The target is 7,8-dihydroneopterin aldolase from Actinomycetes, an enzyme of folate biosynthesis. Its site for this binder combines an aromatic patch, where a loop meets a helix, with a proline-rich loop.

Target sequence: MSDRSTEHDRITLTGLRAHGRHGVYDFERERGQDFVVDAVLELDLAPAARSDDVTDTVHYGELADRLVAVLTGEPVNLIETLADRLLAICLTDPRVLRATVTVHKPEAPVPHAFTDVAVTMTRTRPGAPPRTPGGGPAPTRQPPRPQPGSPTVGNGGAA

Starting design, a 65-residue minibinder with three helices: LNPKDFTSEQMLRMWAIFQQLNDSKALREAFRKALGLSPEEFKEYWKELGEMFWEWLQEIRRQRQ

A model of the two together, with the target as the first chain:
């Protein structure tokens, strides 16, 4: 019996890659590019560890399929918008207390040398218990990539 | 339209203008009229500009990595 295990437990899905058409430029919408997603879902994993039953946890294969469907689906302008939609998917299961999503856009249309641009967003279910020290969600490790600036005349789009 | 016909400095300045136009329908409309293009002609010209910038961005990434 562990009344605090949910503050340490998480499912981490790292490096989920899919081809998408997000961005503000026509060439992004037409050609697409790879996007990479890291997701961290905080939930109590003890029930699944006791039962050995996938119905007591988040099925990460089904999660990955839903995340990929967003990445390959309807284009959006900003990777912040992608991250928001991916968070909503991560929080579909009411057992998930907090989710953190990082969306990478390594081929962003930035006319400078860089490795990556990414946004990281965290969402906590309302009423989730407060974290204890050392038990919070681990941020997904991110490769560094610069993000294109806000569009003024179609400055490099984020998405 | 061929990015190799321009210097890197010229391409950066053209990119900055392209970004401003991409963000503003009013500026694009003014640009279309200044070029004397129909909306259909401008749609194709705009697509060609975008492809030129995409090729240039890919070359920058290859050369500066």
């Amino acid at each position: 019996m562990s009344d605090r295990s949910t503050e340490h437990d998480r499912i981490t899905l790292t490096g989920l890659r899919a081809h998408g058409r997000h961005g503000v430029y026509d060439f992004e919408r037409e050609r697409g590019q790879d996007f990479v997603v890291d997701a961290v879902l905080e939930l109590d994993l003890a029930p699944a560890a006791r039962s050995d039953d996938v119905t007591d946890t988040v099925h990460y294969g089904e999660l990955a399929d839903r995340l990929v469907a967003v990445l390959t689906g309807e284009p959006v302008n900003l990777i912040e918008t992608l991250a928001d939609r991916l968070l909503a998917i991560c929080l579909t299961d009411p057992r998930v207390l907090r989710a953190t999503v990082t969306v990478h856009k390594p081929e962003a249309p930035v006319p400078h040398a860089f490795t990556d641009v990414a946004v990281t967003m965290t969402r906590t279910r309302p009423g989730a218990p407060p974290r204890t020290p050392g038990g919070g969600p681990a941020p997904t490790r991110q490769p560094p990539r610069p993000q294109p600036g806000s569009p003024t005349v179609g400055n490099g789009g984020a998405a | 339209l061929n990015p190799k016909d321009f210097t890197s400095e010229q391409m950066l300045r053209m990119w900055a203008i392209f970004q401003q136009l991409n963000d503003s329908k009013a500026l694009r409309e003014a640009f279309r009229k200044a070029l004397g293009l129909s909306p259909e002609e401008f749609k194709e010209y705009w697509k060609e500009l975008g492809e030129m910038f995409w090729e240039w961005l890919q070359e920058i990434r290859r050369q500066r990595q």

On binder helix 1, F18, Q19 and N22 gather around target Y25, L12 touches target P111, and W15 spans both parts of the site. On helix 3, E51 and W54 meet target R31, W54 and L57 rest against target F27, and W56, L57, I60 and R61 line the proline-rich loop.

All binding effects here, like the structures behind them, are computed estimates that experiments would have to confirm. Each mutant is built on and compared with the current lead, initially the starting design, and its swaps carry forward only if it takes the lead.

## Mutant 1

What does Q19H/G50Y do to predicted affinity?

Result: It decreases. Binder Q19 hydrogen-bonds to target Y25, while G50 on helix 3 just grazes target F27. Histidine may miss that bond, or tyrosine may crowd the interface, but the mutant cannot be placed reliably enough to tell.

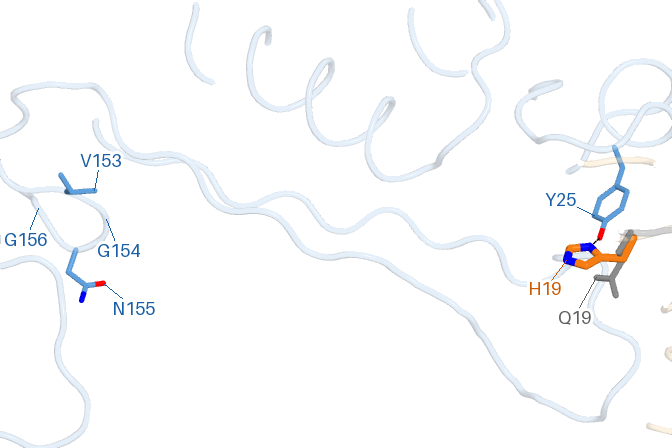
Q19H with target Y25 and V153 to G156, showing the old side chain in gray, the new one in orange and target residues in blue. The close-ups each come from a single predicted structure, whose polar contacts are dashed; some don't hold up in repeat predictions, and the text doesn't count them.

## Mutant 2

How does Q20Y/L57R fare?

Result: The pair is predicted to be severely damaging. Binder Q20 has no lasting target contact, but L57 nestles against target F27, P109 and P111. No dependable binding arrangement emerges, plausibly because arginine brings a charge into this nonpolar patch.

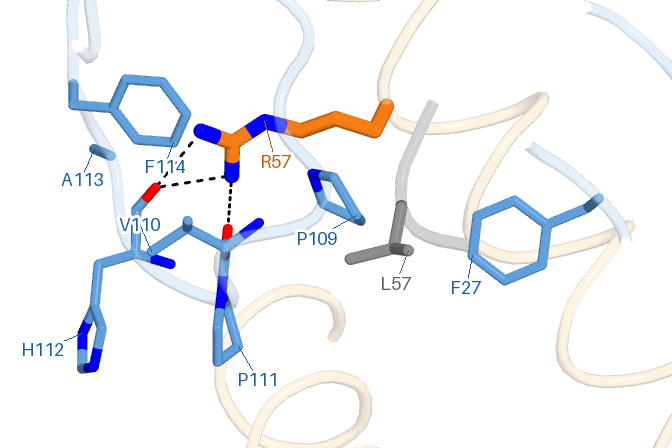
L57R with target F27 and P109 to F114.

## Mutant 3

What follows from N22L/L57S?

Result: Predicted affinity decreases sharply. Binder N22 hydrogen-bonds to the backbone of target V24, which a leucine side chain cannot do, and serine at 57 offers little nonpolar surface to target F27 and the prolines. Either loss could matter, and the mutant's placement is uncertain.

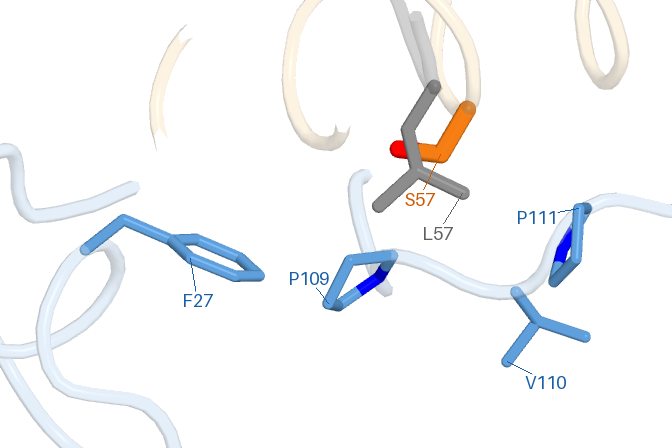
L57S with target F27, P109, V110 and P111.

## Mutant 4

What is the effect of A30E/W54Y?

Result: Predicted affinity increases, and this mutant becomes the current lead. Binder position 30, on helix 2, has no steady target contact before or after. Y54 lies against target F27 and R31 as tryptophan did, while the binder shifts on the target. The smaller ring may allow a better fit, though neither swap is tested alone.

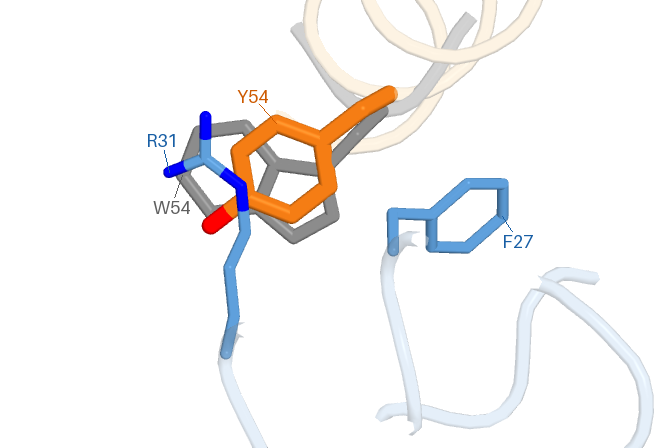
W54Y with target F27 and R31.

## Mutant 5

How does G50N, on helix 3, compare?

Result: It is predicted to be advantageous and joins the current lead. Where glycine only brushed target F27, asparagine touches both D26 and F27 and hydrogen-bonds to the D26 backbone. Binder W46 also gains a hydrogen bond to D26, while binder E51 loses both its salt bridge to target R31 and its proximity to like-charged E30. A modest polar side chain seems to fill unused space here.

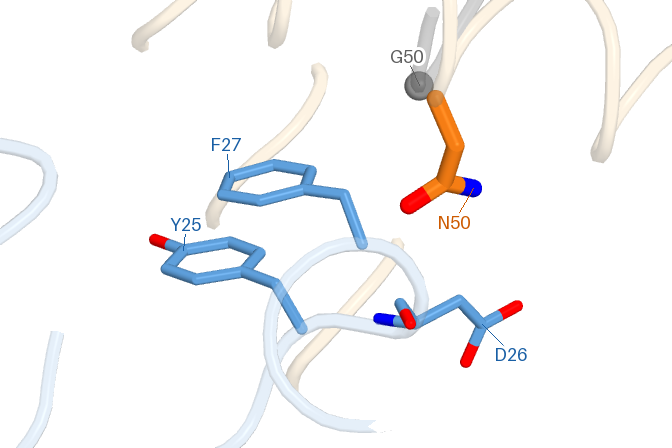
G50N with target Y25, D26 and F27.

## Mutant 6

What happens with S8E/S38T?

Result: Predicted affinity is essentially unchanged. Neither binder position, in helix 1 and a loop respectively, engages the target before or after. Binder Q19 loses its packing against target Y25, and N50 its hydrogen bond to target D26, without evident cost.

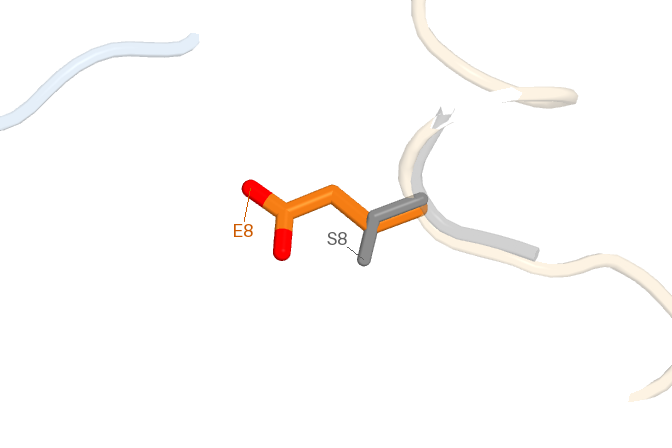
S8E, with no target residue near enough to draw.

## Mutant 7

How does Y45F/E51D, both on helix 3, perform?

Result: The pair is predicted to be tolerated, without gain. Binder position 45 stays out of contact. D51 forms a salt bridge with target R31 but also approaches target E30, so attraction and repulsion may cancel.

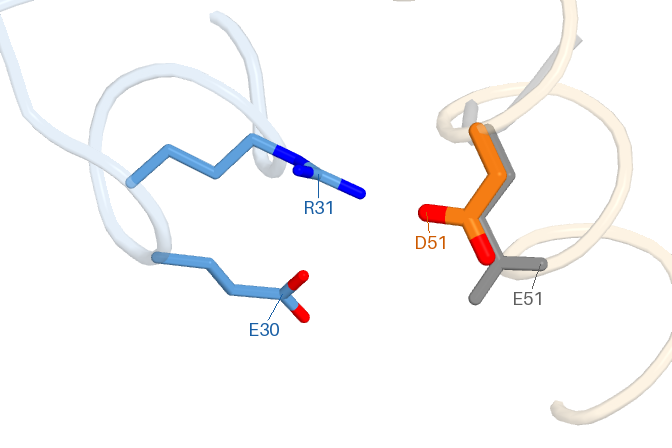
E51D with target E30 and R31.

## Mutant 8

What does F18R do on helix 1?

Result: Predicted affinity decreases steeply. Binder F18 leans against target Y25, and with arginine there is no reliable model of the complex. This single swap suggests that a flexible, charged chain cannot stand in for the aromatic ring.

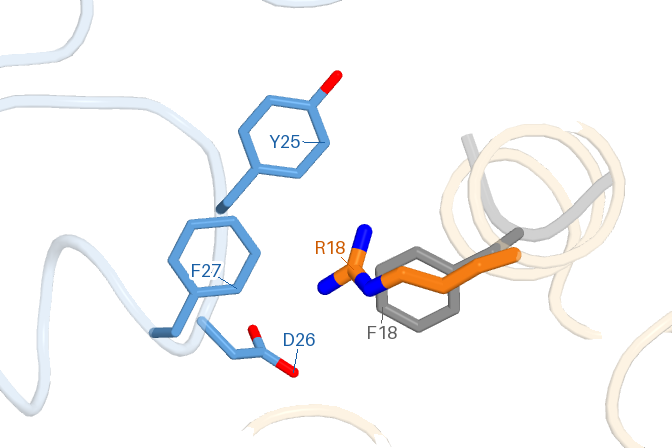
F18R with target Y25, D26 and F27.

## Mutant 9

Where does A26G/L57F leave predicted affinity?

Result: It stays about level, so neither swap is kept. Binder position 26, on helix 2, remains off the interface. F57 retains leucine's contacts with target F27, P109 and P111 and adds V110, suggesting room for a larger nonpolar group.

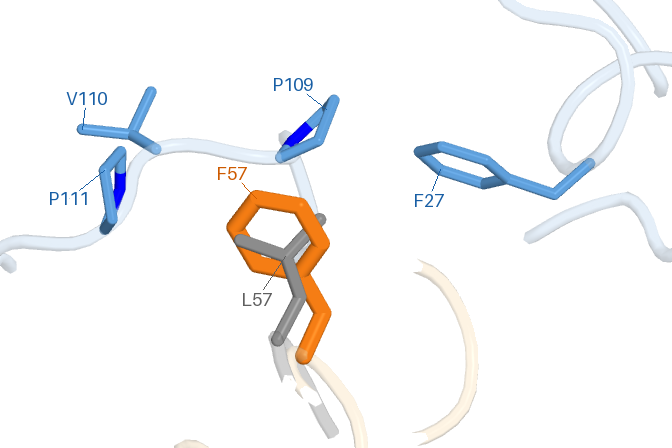
L57F with target F27, P109, V110 and P111.

## Mutant 10

What comes of Y54E?

Result: The swap is predicted to be damaging. Glutamate still touches target F27 and R31 and even adds a salt bridge to R31. That ion pair apparently fails to repay the loss of a broad aromatic face against both residues.

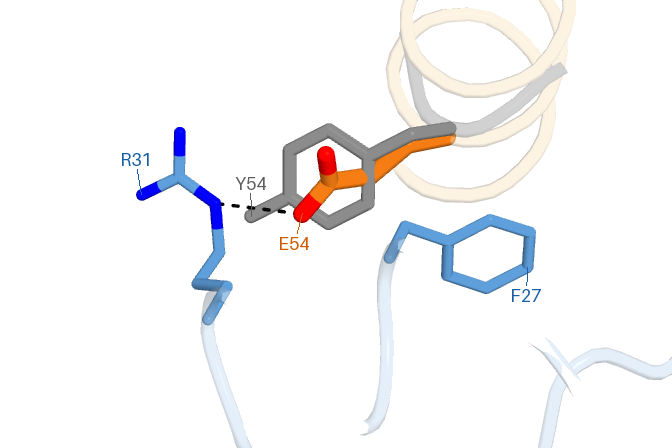
Y54E with target F27 and R31.

## Mutant 11

How does R61W/R64V, near the end of helix 3, turn out?

Result: A large decrease in predicted affinity follows. In the current lead, R61 lies along target E107, and R64 against target A113 and F114. The mutant has no trustworthy placement. Long, polar side chains may suit this edge better than hydrophobic ones, but the two swaps cannot be separated.

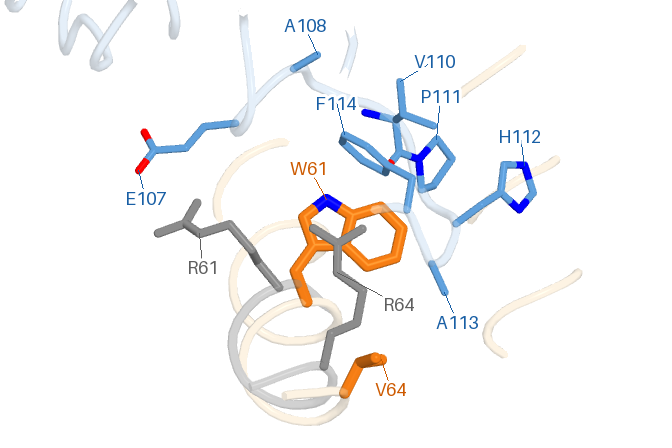
R61W/R64V laid onto the earlier design's pose, with target E107, A108 and V110 to F114.

## Mutant 12

What is the effect of P3F?

Result: It is predicted to be neutral. Neither side chain at this loop position, near the binder's N-terminus, holds a contact with the target.

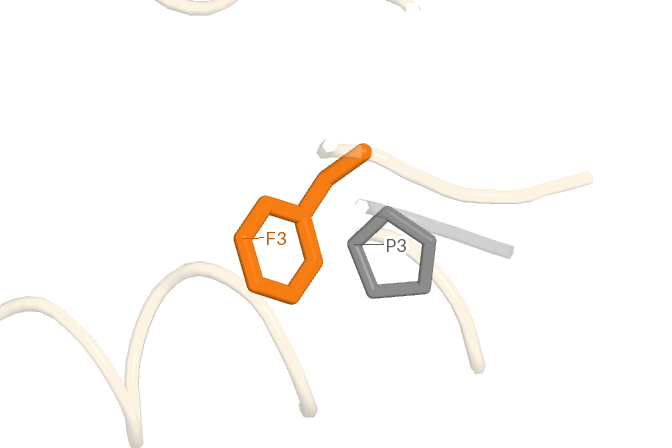
P3F, with no target residue within drawing range.

## Mutant 13

How does N22H fare on helix 1?

Result: It is predicted to be highly damaging. Histidine keeps the hydrogen bond to the target V24 backbone and the contact with Y25, and adds packing against V24. Binder N50 loses its bond to target D26, but mutant 6 tolerates that loss. The ring may fit awkwardly, though the contacts do not explain so large an effect.

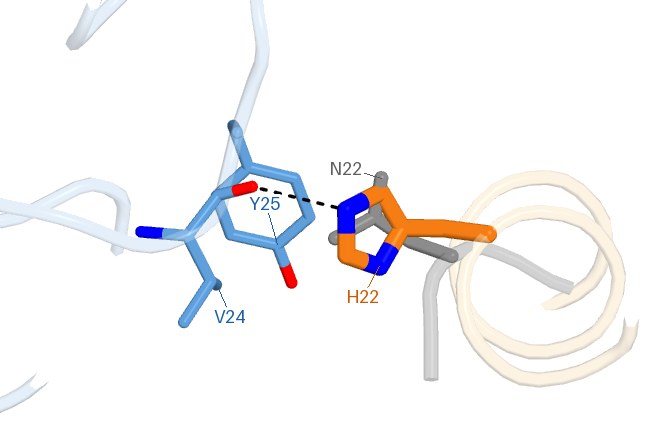
N22H with target V24 and Y25.

## Mutant 14

What does L12F/I60Y bring?

Result: Predicted affinity decreases. Both binder positions, on helices 1 and 3, keep touching target P111 and now reach H112, while the bond from N50 to target D26 disappears. Two larger rings together may unsettle the binder despite their added contacts.

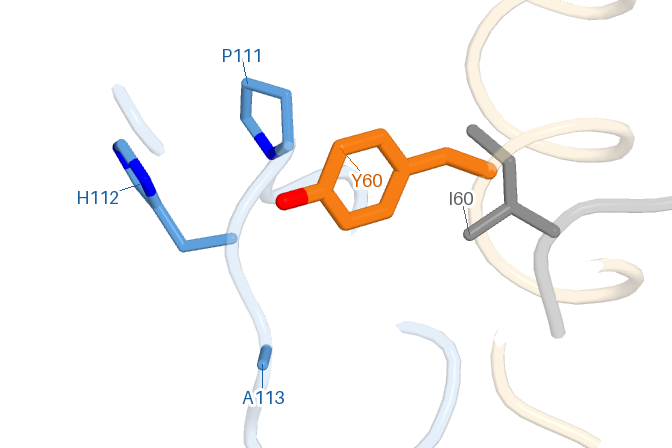
I60Y with target P111, H112 and A113.

## Mutant 15

What happens with N22H/K43A?

Result: Predicted affinity decreases greatly. Binder position 43, on helix 3, has no steady contact either way, and H22 behaves as in mutant 13. Binder N50 loses both its bond to target D26 and its contact with F27. Since N22H alone has a similar effect, it is the likely cause.

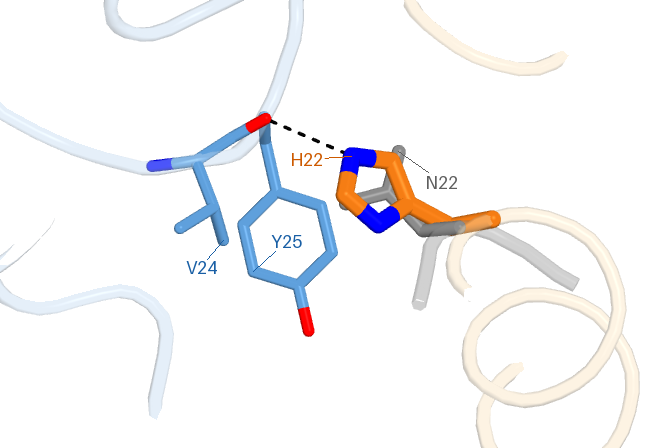
N22H beside target V24 and Y25.

## Mutant 16

How does I60M/R64S compare?

Result: The pair is predicted to be tolerated, with no advantage. Methionine preserves the contact with target P111, while serine gives up those with A113 and F114. Binder R64 thus looks dispensable, which hints that R61W matters more in mutant 11, although valine and serine are not equivalent.

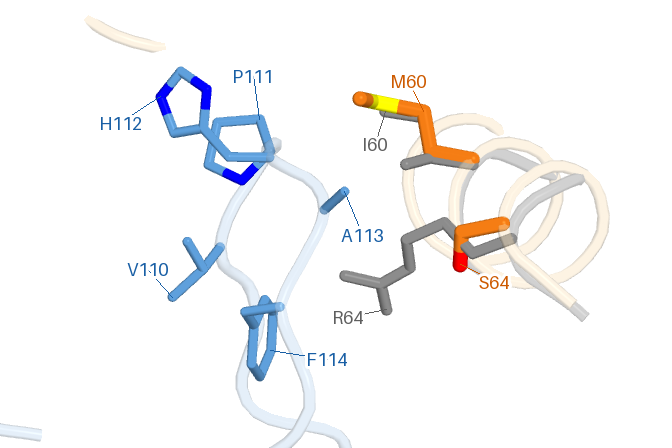
I60M/R64S with target V110 to F114.

## Mutant 17

What follows from F6Y/L57F?

Result: Predicted affinity increases, and both swaps enter the current lead. F57 again adds target V110 to the contacts with F27, P109 and P111, while binder loop position 6 stays out of contact. Because L57F gives no gain alongside A26G, the partner swaps may matter in ways the contacts do not reveal.

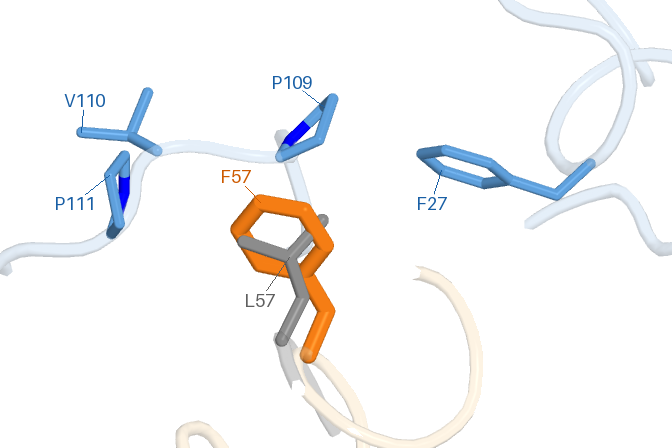
L57F among target F27, P109, V110 and P111.

## Mutant 18

How does E55V/F57Y, both on helix 3, perform?

Result: The pair is predicted to be strongly damaging. Binder position 55 engages nothing on the target in either form. Y57 hydrogen-bonds to the backbone of target E107 and A108 and keeps P109 and V110, but leaves F27 and P111. Binder W15 also loses target P109, and N50 its bond to D26. The hydroxyl probably draws the ring out of its nonpolar seat.

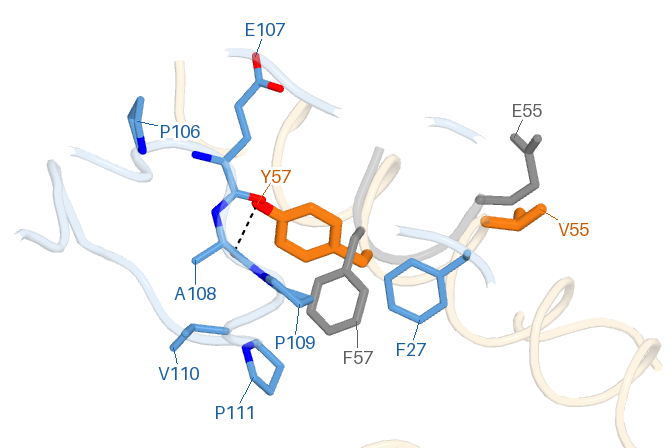
E55V/F57Y with target F27 and P106 to P111.

## Mutant 19

What does W56L do?

Result: Predicted affinity decreases sharply. Binder W56 rests on target P111, a contact leucine fails to hold. The hydrogen bonds from binder Q19 to target Y25 and from W46 to D26 also vanish, as does F57's contact with target F27. The large ring may therefore steady the whole interface.

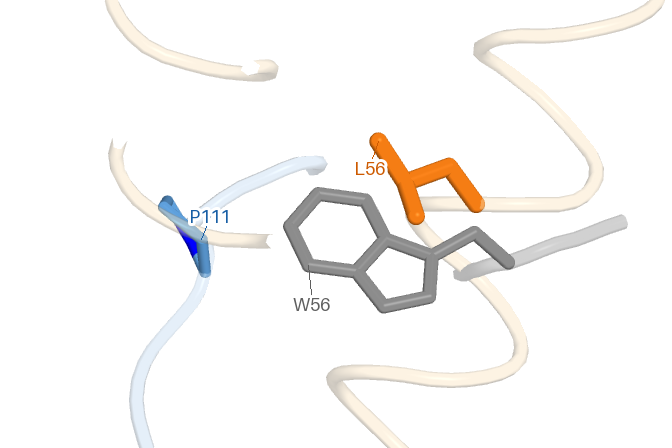
W56L with target P111.

## What the target wants

The best design is mutant 17, which carries F6Y/A30E/G50N/W54Y/L57F. Its predicted affinity is far above that of the start, and its interface is modelled with confidence.

Final sequence: LNPKDYTSEQMLRMWAIFQQLNDSKALREEFRKALGLSPEEFKEYWKELNEMFYEWFQEIRRQRQ

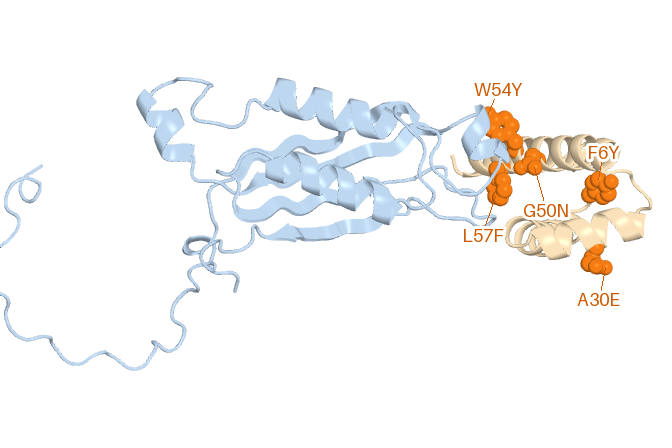
The final complex, with the target in pale blue, the binder in pale orange and side chains that differ from the start as orange spheres.

The predictions favor an aromatic, largely nonpolar binder face over target Y25, F27 and P109 to P111. Binder W15 spans this surface, with F18 against Y25, Y54 against F27 and R31, and W56 against P111. Position 57 suits phenylalanine or leucine, while nonaromatic hydrophobic residues at 12 and 60 suffice beside P111.

Around that core, they favor compact amides: binder Q19 bonding to target Y25, and N22 and N50 to the backbones of target V24 and D26. Binder W46 adds a bond to D26, and R61 one to the E107 backbone. Binder positions 51 and 64 appear more forgiving.

The predictions argue against charge at binder positions 18 and 54, polar groups at 57, histidine at 22, shrinking W56 to leucine, and rings at both 12 and 60. An added salt bridge or hydrogen bond is not expected to help when it costs the aromatic packing.